# Reading a helical face: greasy grooves, scattered charges and a row of threonines

How does a small helical protein hold a surface that is greasy in one spot and charged in the next? That is the problem posed by this site on a DUF86 domain-containing protein from an Actinomycetota bacterium. Isoleucine, leucine, methionine and alanine offer oily contact, but acids, an arginine and several threonines sit among them. Oily side chains must find oily neighbours, and charges must find opposite charges.

The binder is an 80-residue minibinder that meets the site with two helices, called helix 1 and helix 2 below. The structures and the outcomes here are all computed from modelled complexes, not measured, and whether any of these designs really binds is unknown.

Target sequence: MIRSDEQRVADILEFADKLERYVLKGYDEFCSEFGTGLAVERLLELIGEATSHLSDEYKQSIPEIPWKEIAGMRTLLAHAYHRIDFAIVWTTATTSVPELARYIRAK

Starting binder sequence: QRLTRRERALRLLKRKITAVVFAWIAIQLRFLEVEEAIEEAEEGSEEARRLRRELRKLERLSRMATRMHNRLVRRYRRLQ

Computed backbone of the complex, before any changes:
């Protein structure tokens, strides 16, 4: 079986790809369509969860990535929804996750 | 491989935006930690007052990060 880190990385990249499809619908759809907003938030939560299961060894191999904060997205979305800024969630989904995926793929 | 000056500027802005997003997340996570510590501290104690001062500082940092995020995103959109 593939190593646990390899599976988690594959999951993160798959979730990032799915996220891209939802954000192509645009910011207005994200803010107004119930299903789109939930899907984006759930995918970010799944990315954070997968990140929390990566080994310390893997994370140390790419120290440029802020692994703690990526994993922390799950905590915020699950437990602190009232602090969420939707513009920042949108930026995370459209800009920051793709940039992180690029770092991961370059390894 | 051959990026134009504009493409290089956009790539730099994306990195700055990503850094600000993750700084904002770190601030929120610290905010939650301080809130839990306040709940555990004795009401009226010096520790509780210190933690509440830290919470106010974190709120100011959160607003600063949000403003920086918004400025960078506007700059990014104008260059696209």
């Amino acid at each position: 079986m593939i190593r646990s880190d390899e599976q988690r990385v594959a999951d993160i990249l798959e979730f990032a790809d799915k996220l891209e499809r939802y954000v192509l619908k645009g910011y207005d759809e994200f803010c107004s369509e119930f299903g789109t907003g939930l899907a984006v938030e759930r995918l970010l939560e799944l990315i954070g969860e997968a990140t929390s299961h990566l080994s310390d060894e893997y994370k140390q191999s790419i120290p440029e990535i802020p692994w703690k904060e990526i994993a922390g997205m799950r905590t915020l979305l699950a437990h602190a929804y009232h602090r969420i800024d939707f513009a920042i969630v949108w930026t995370t989904a459209t800009t920051s996750v793709p940039e992180l995926a690029r770092y991961i793929r370059a390894k | 491989q051959r990026l134009t000056r504009r493409e290089r500027a956009l790539r730099l802005l994306k990195r700055k935006i990503t850094a600000v997003v993750f700084a904002w997340i770190a601030i929120q996570l610290r905010f939650l930690e301080v809130e839990e510590a306040i709940e555990e501290a004795e009401e009226g104690s010096e520790e509780a007052r210190r933690l509440r001062r830290e919470l106010r500082k974190l709120e100011r940092l959160s607003r600063m990060a949000t403003r920086m995020h918004n400025r960078l995103v506007r700059r990014y959109r104008r260059l696209q």

Each trial changes the working design, meaning the best one so far by prediction. Try to answer each question before reading on.

## N70->R

Would you expect N70->R, on the binder's helix 2, to loosen this binder's hold on the target? No, it is predicted to tighten it, and R70 joins the working design. N70 has no steady partner on the target, whereas R70 forms a salt bridge with the target's D85. The likely reason is that pairing of opposite charges, though F22 on helix 1 also shifts, leaving P66 and I70 for K68.

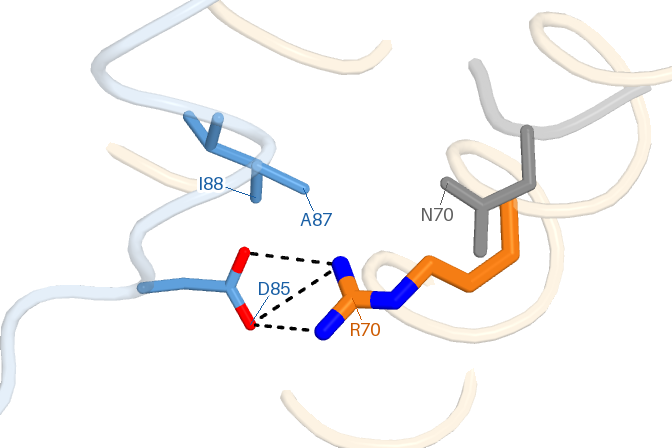
Close-up of N70->R, with the old side chain gray, the new one orange, and the target's D85, A87 and I88 blue. Dashes in these pictures mark polar contacts in a single prediction; the discussion ignores those that don't recur across predictions.

## K14->D + R70->K

Indicate whether K14->D + R70->K raises, lowers, or preserves binding to the target. The prediction is that it lowers it, so the working design keeps K14 and R70. On helix 1, K14 pairs with the target's E99; D14 puts a second negative charge there. On helix 2, K70 keeps the positive charge but loses the salt bridge to D85. Both changes plausibly cost something, but the trial cannot divide the blame.

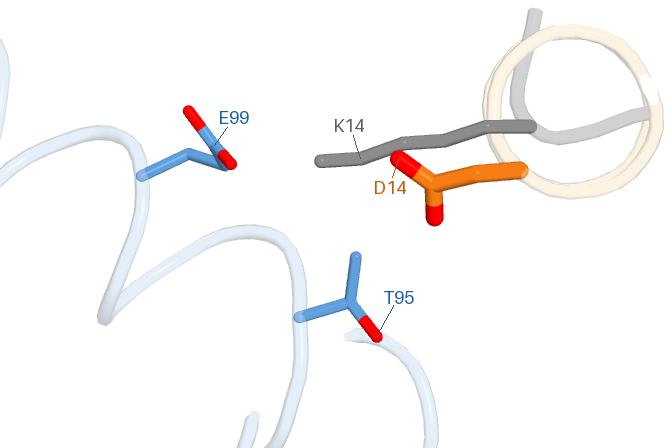
Close-up of K14->D, with the target's T95 and E99.

## I25->V + H69->L

Does I25->V + H69->L hurt the binder's binding? Yes, by a large margin in the prediction, and neither substitution is kept. In mid-helix 1, I25 touches the target's E69, G72 and M73, while the shorter V25 reaches only E69. On helix 2, H69 lies against A87 and I88 and hydrogen-bonds to T91; L69 keeps only I88. Lost contact at both positions probably matters, in unknown shares.

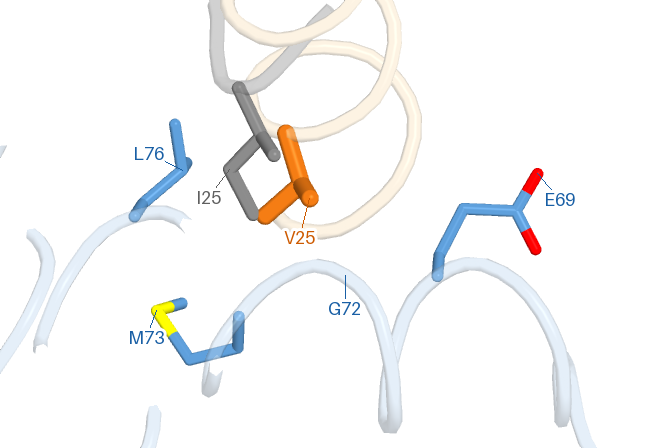
Close-up of I25->V, with the target's E69, G72, M73 and L76.

## F31->G

Would you expect F31->G to loosen this binder's hold on the target? Yes, it is predicted to loosen, and F31 stays. This helix 1 phenylalanine lies against the target's R83. Glycine has no side chain to do the same, so its contact is only marginal. The lost packing is the likely cause; glycine's tendency to loosen helices may add to it.

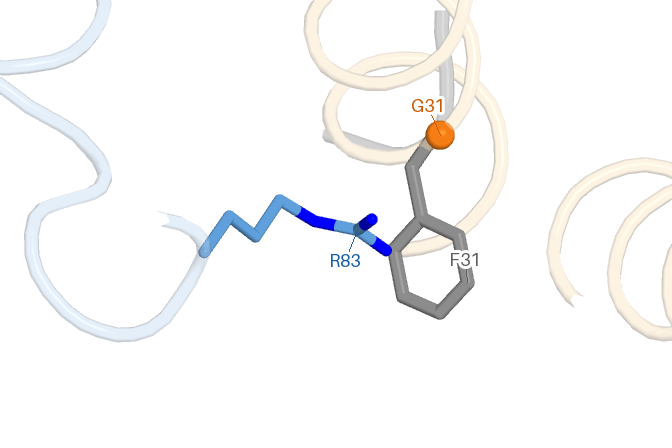
Close-up of F31->G, with the target's R83.

## V21->R + H69->F

Indicate whether V21->R + H69->F raises, lowers, or preserves binding to the target. It is predicted to lower it greatly, so V21 and H69 remain. On paper R21 looks well placed: it forms a salt bridge with the target's E69 and a hydrogen bond to S96, while still touching I88 and T91. F69 also keeps the oily contacts of H69, but not its hydrogen bond to T91. That loss may contribute, yet the contacts do not fully explain so large a drop.

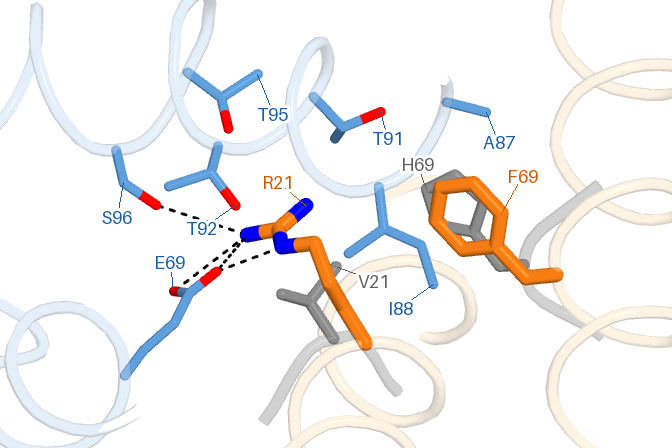
Close-up of V21->R + H69->F, with the target's E69, A87, I88, T91, T92, T95 and S96.

## V73->R

Does V73->R hurt the binder's binding? Yes, the prediction is worse, and V73 is retained. This helix 2 residue only grazes the target's T91; R73 grazes T91 and T95. The contacts alone do not explain the decline, though it is notable that the new charge finds no acidic partner.

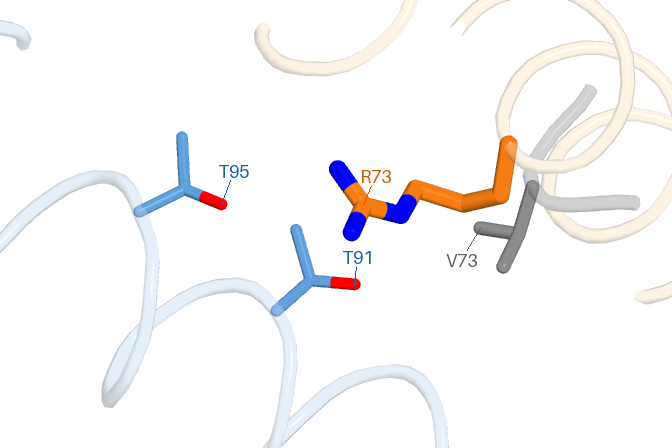
Close-up of V73->R, with the target's T91 and T95.

## L32->M

Would you expect L32->M to loosen this binder's hold on the target? No, the hold is predicted to be essentially unchanged, and the working design keeps L32. On helix 1, L32 touches the target's A80; M32 touches A80 and H79. Both side chains are oily and similar in size, which probably makes them interchangeable here.

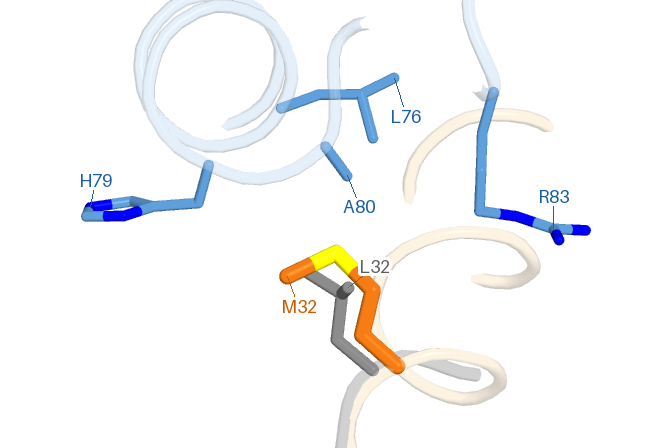
Close-up of L32->M, with the target's L76, H79, A80 and R83.

## H69->N

Indicate whether H69->N raises, lowers, or preserves binding to the target. It is predicted to lower it greatly, so H69 stays. N69 still hydrogen-bonds to the target's T91 and touches I88, but it no longer reaches A87. The smaller side chain seems unable to supply all that histidine does: the hydrogen bond alone is apparently not enough.

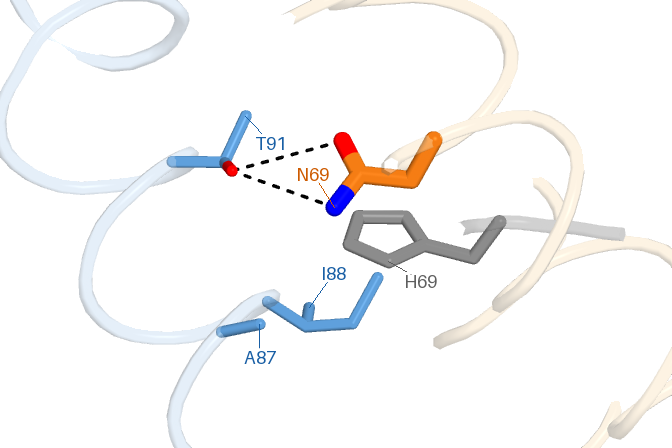
Close-up of H69->N, with the target's A87, I88 and T91.

## T18->K

Does T18->K hurt the binder's binding? No, it is predicted to help, and K18 enters the working design beside R70. On helix 1, T18 rests against the target's P66. K18 gives that up for a salt bridge with E99. Attraction between opposite charges is the likely gain.

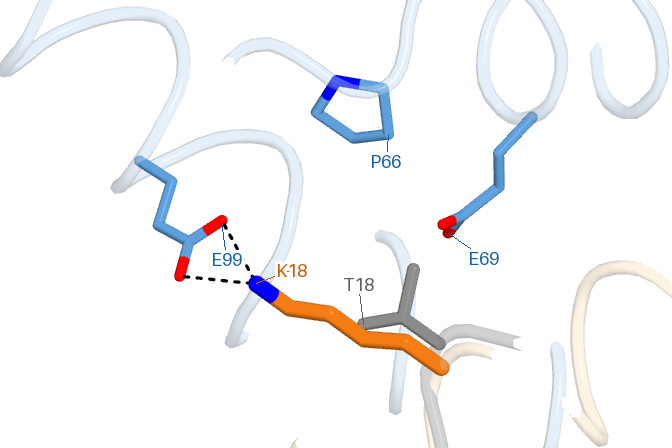
Close-up of T18->K, with the target's P66, E69 and E99.

## V21->Y

Would you expect V21->Y to loosen this binder's hold on the target? No, the predicted hold is about the same, and V21 is kept. V21, on helix 1, touches the target's E69, I88 and T91. Y21 leaves E69, keeps the other two, and adds contact and a hydrogen bond with T92. Gains and losses may simply offset each other, since several neighbouring contacts also shift.

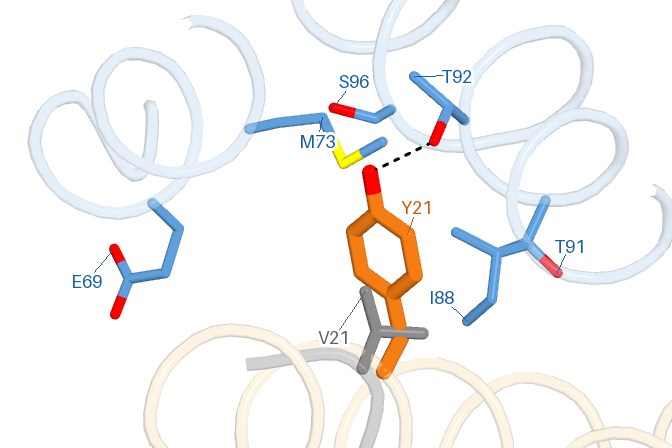
Close-up of V21->Y, with the target's E69, M73, I88, T91, T92 and S96.

## F22->R

Indicate whether F22->R raises, lowers, or preserves binding to the target. The prediction is that it preserves it, so the working design still carries F22. This helix 1 phenylalanine lies against the target's K68, while R22 makes only slight contact with E69. The aromatic ring was probably contributing little here, as its loss costs almost nothing.

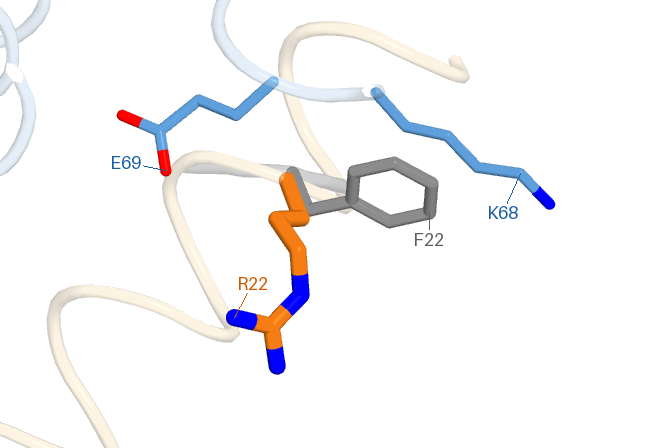
Close-up of F22->R, with the target's K68 and E69.

## V21->A + F22->N

Does V21->A + F22->N hurt the binder's binding? No, it is predicted to help, and both substitutions are carried forward. A21 still touches the target's I88 and T91 but not E69. N22 exchanges K68 for P66 and E69. Nearby, K14 and K18 now touch T95, and I17 touches T91. Smaller side chains may let helix 1 settle differently, but the pair was tested only together, so neither half earns the credit.

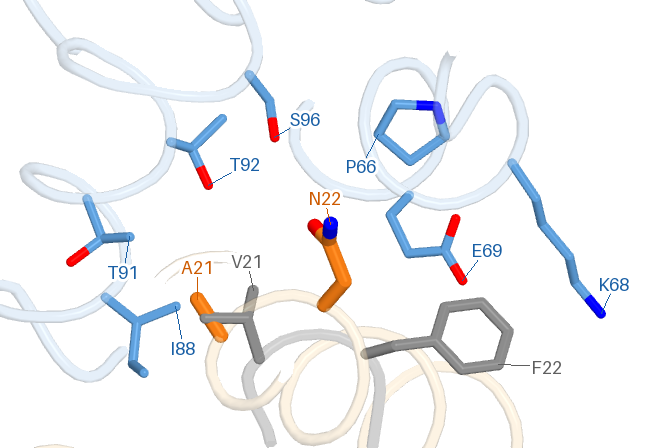
Close-up of V21->A + F22->N, with the target's P66, K68, E69, I88, T91, T92 and S96.

## A21->S

Would you expect A21->S to loosen this binder's hold on the target? Yes, it is predicted to loosen, and A21 stays. S21 touches the same target residues, I88 and T91, so the contact list does not show why. One plausible reason is that serine's polar hydroxyl gains no hydrogen bond to repay its placement beside oily I88.

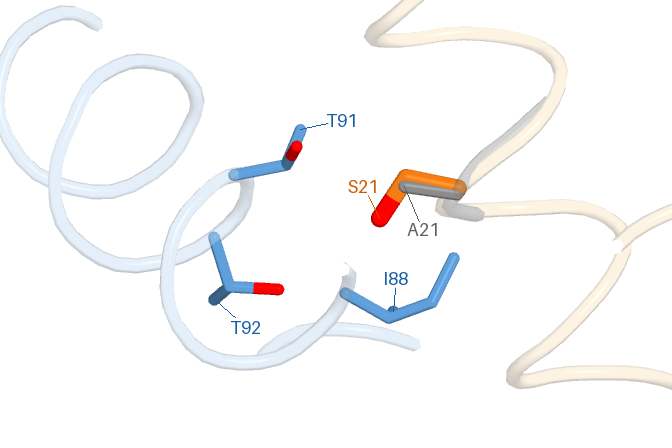
Close-up of A21->S, with the target's I88, T91 and T92.

## F31->E

Indicate whether F31->E raises, lowers, or preserves binding to the target. It is predicted to preserve it, and F31 remains. E31 barely meets the target's R83, and the model also loses the salt bridge between R70 and D85. Glutamate's charge, opposite to that of R83, may make up for the missing ring, something glycine could not do.

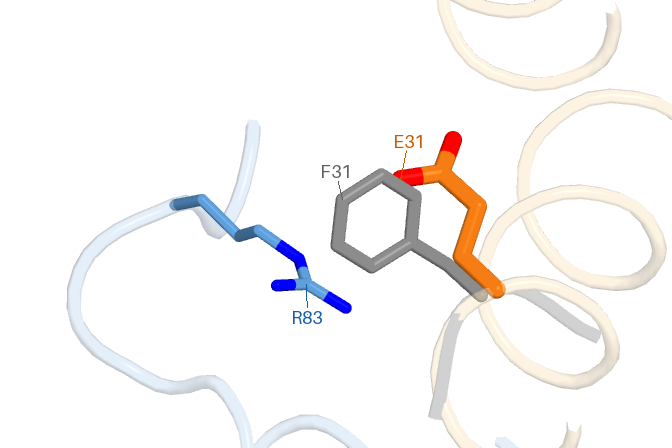
Close-up of F31->E, with the target's R83.

## L32->V + E35->W

Does L32->V + E35->W hurt the binder's binding? Yes, the prediction is worse, and L32 and E35 are kept. Both sit on helix 1. The shorter V32 has only a faint contact with the target's A80. W35 has no steady partner, whereas E35 forms a salt bridge with R83. Losing that charge pair is a likely cost, but the two effects cannot be separated.

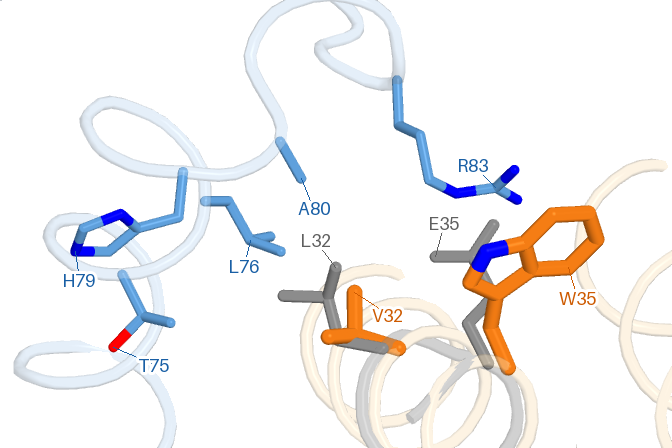
Close-up of L32->V + E35->W, with the target's T75, L76, H79, A80 and R83.

## I25->Y

Would you expect I25->Y to loosen this binder's hold on the target? Yes, it is predicted to loosen, and I25 stays. Y25 gains a hydrogen bond to the target's T92 and keeps M73, L76 and I88, but leaves E69. Meanwhile A21 loses I88 and T91, and N22 loses P66. The bulkier ring probably disturbs its neighbours' fit.

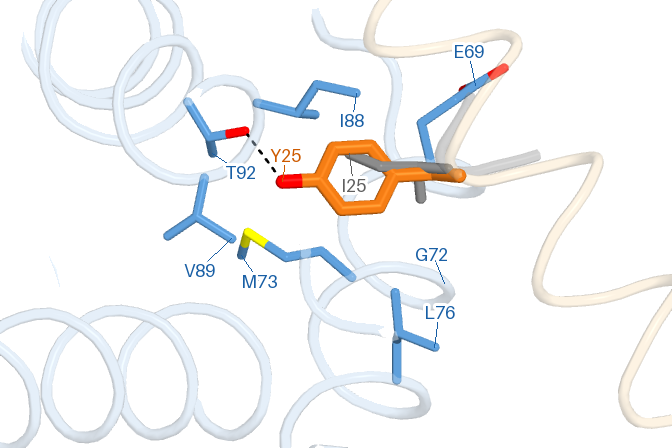
Close-up of I25->Y, with the target's E69, G72, M73, L76, I88, V89 and T92.

## The best design

The best design carries N70->R, T18->K, V21->A and F22->N, and is predicted to bind far better than the starting one.

Best binder sequence: QRLTRRERALRLLKRKIKAVANAWIAIQLRFLEVEEAIEEAEEGSEEARRLRRELRKLERLSRMATRMHRRLVRRYRRLQ

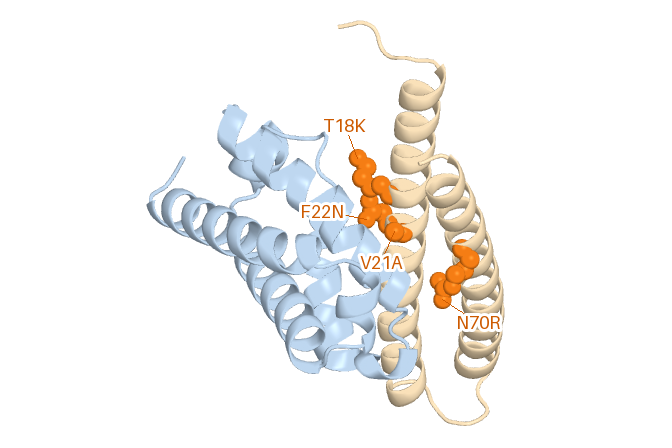
The whole complex, target pale blue and binder pale orange, with the side chains that differ from the start as orange spheres.

## What this target wants from a binder

The predictions favor a helix 1 with an oily middle. I25 suits the pocket around M73, L76 and I88: tyrosine fares worse, and so does valine, though only alongside a change at H69. L32 needs an oily side chain of leucine's or methionine's length. W24 and L29 also make oily contacts, but were never varied.

Charges should answer the target's own. K18 facing E99 and R70 facing D85 each came with a predicted gain when introduced alone. K14 near E99 and E35 near R83 follow the same logic, though their replacements were tested only in pairs. At position 31, phenylalanine or glutamate serves and glycine does not.

H69 looks hardest to replace. Leucine, phenylalanine and asparagine all fare far worse, the first two in paired trials. Histidine combines oily contact with a hydrogen bond to T91, and each substitute gives up part of that.

At positions 21 and 22, alanine with asparagine is favored as a pair. Avoid serine at 21, a negative charge near E99, an arginine at 73, and the assumption that an extra contact or hydrogen bond always means predicted improvement.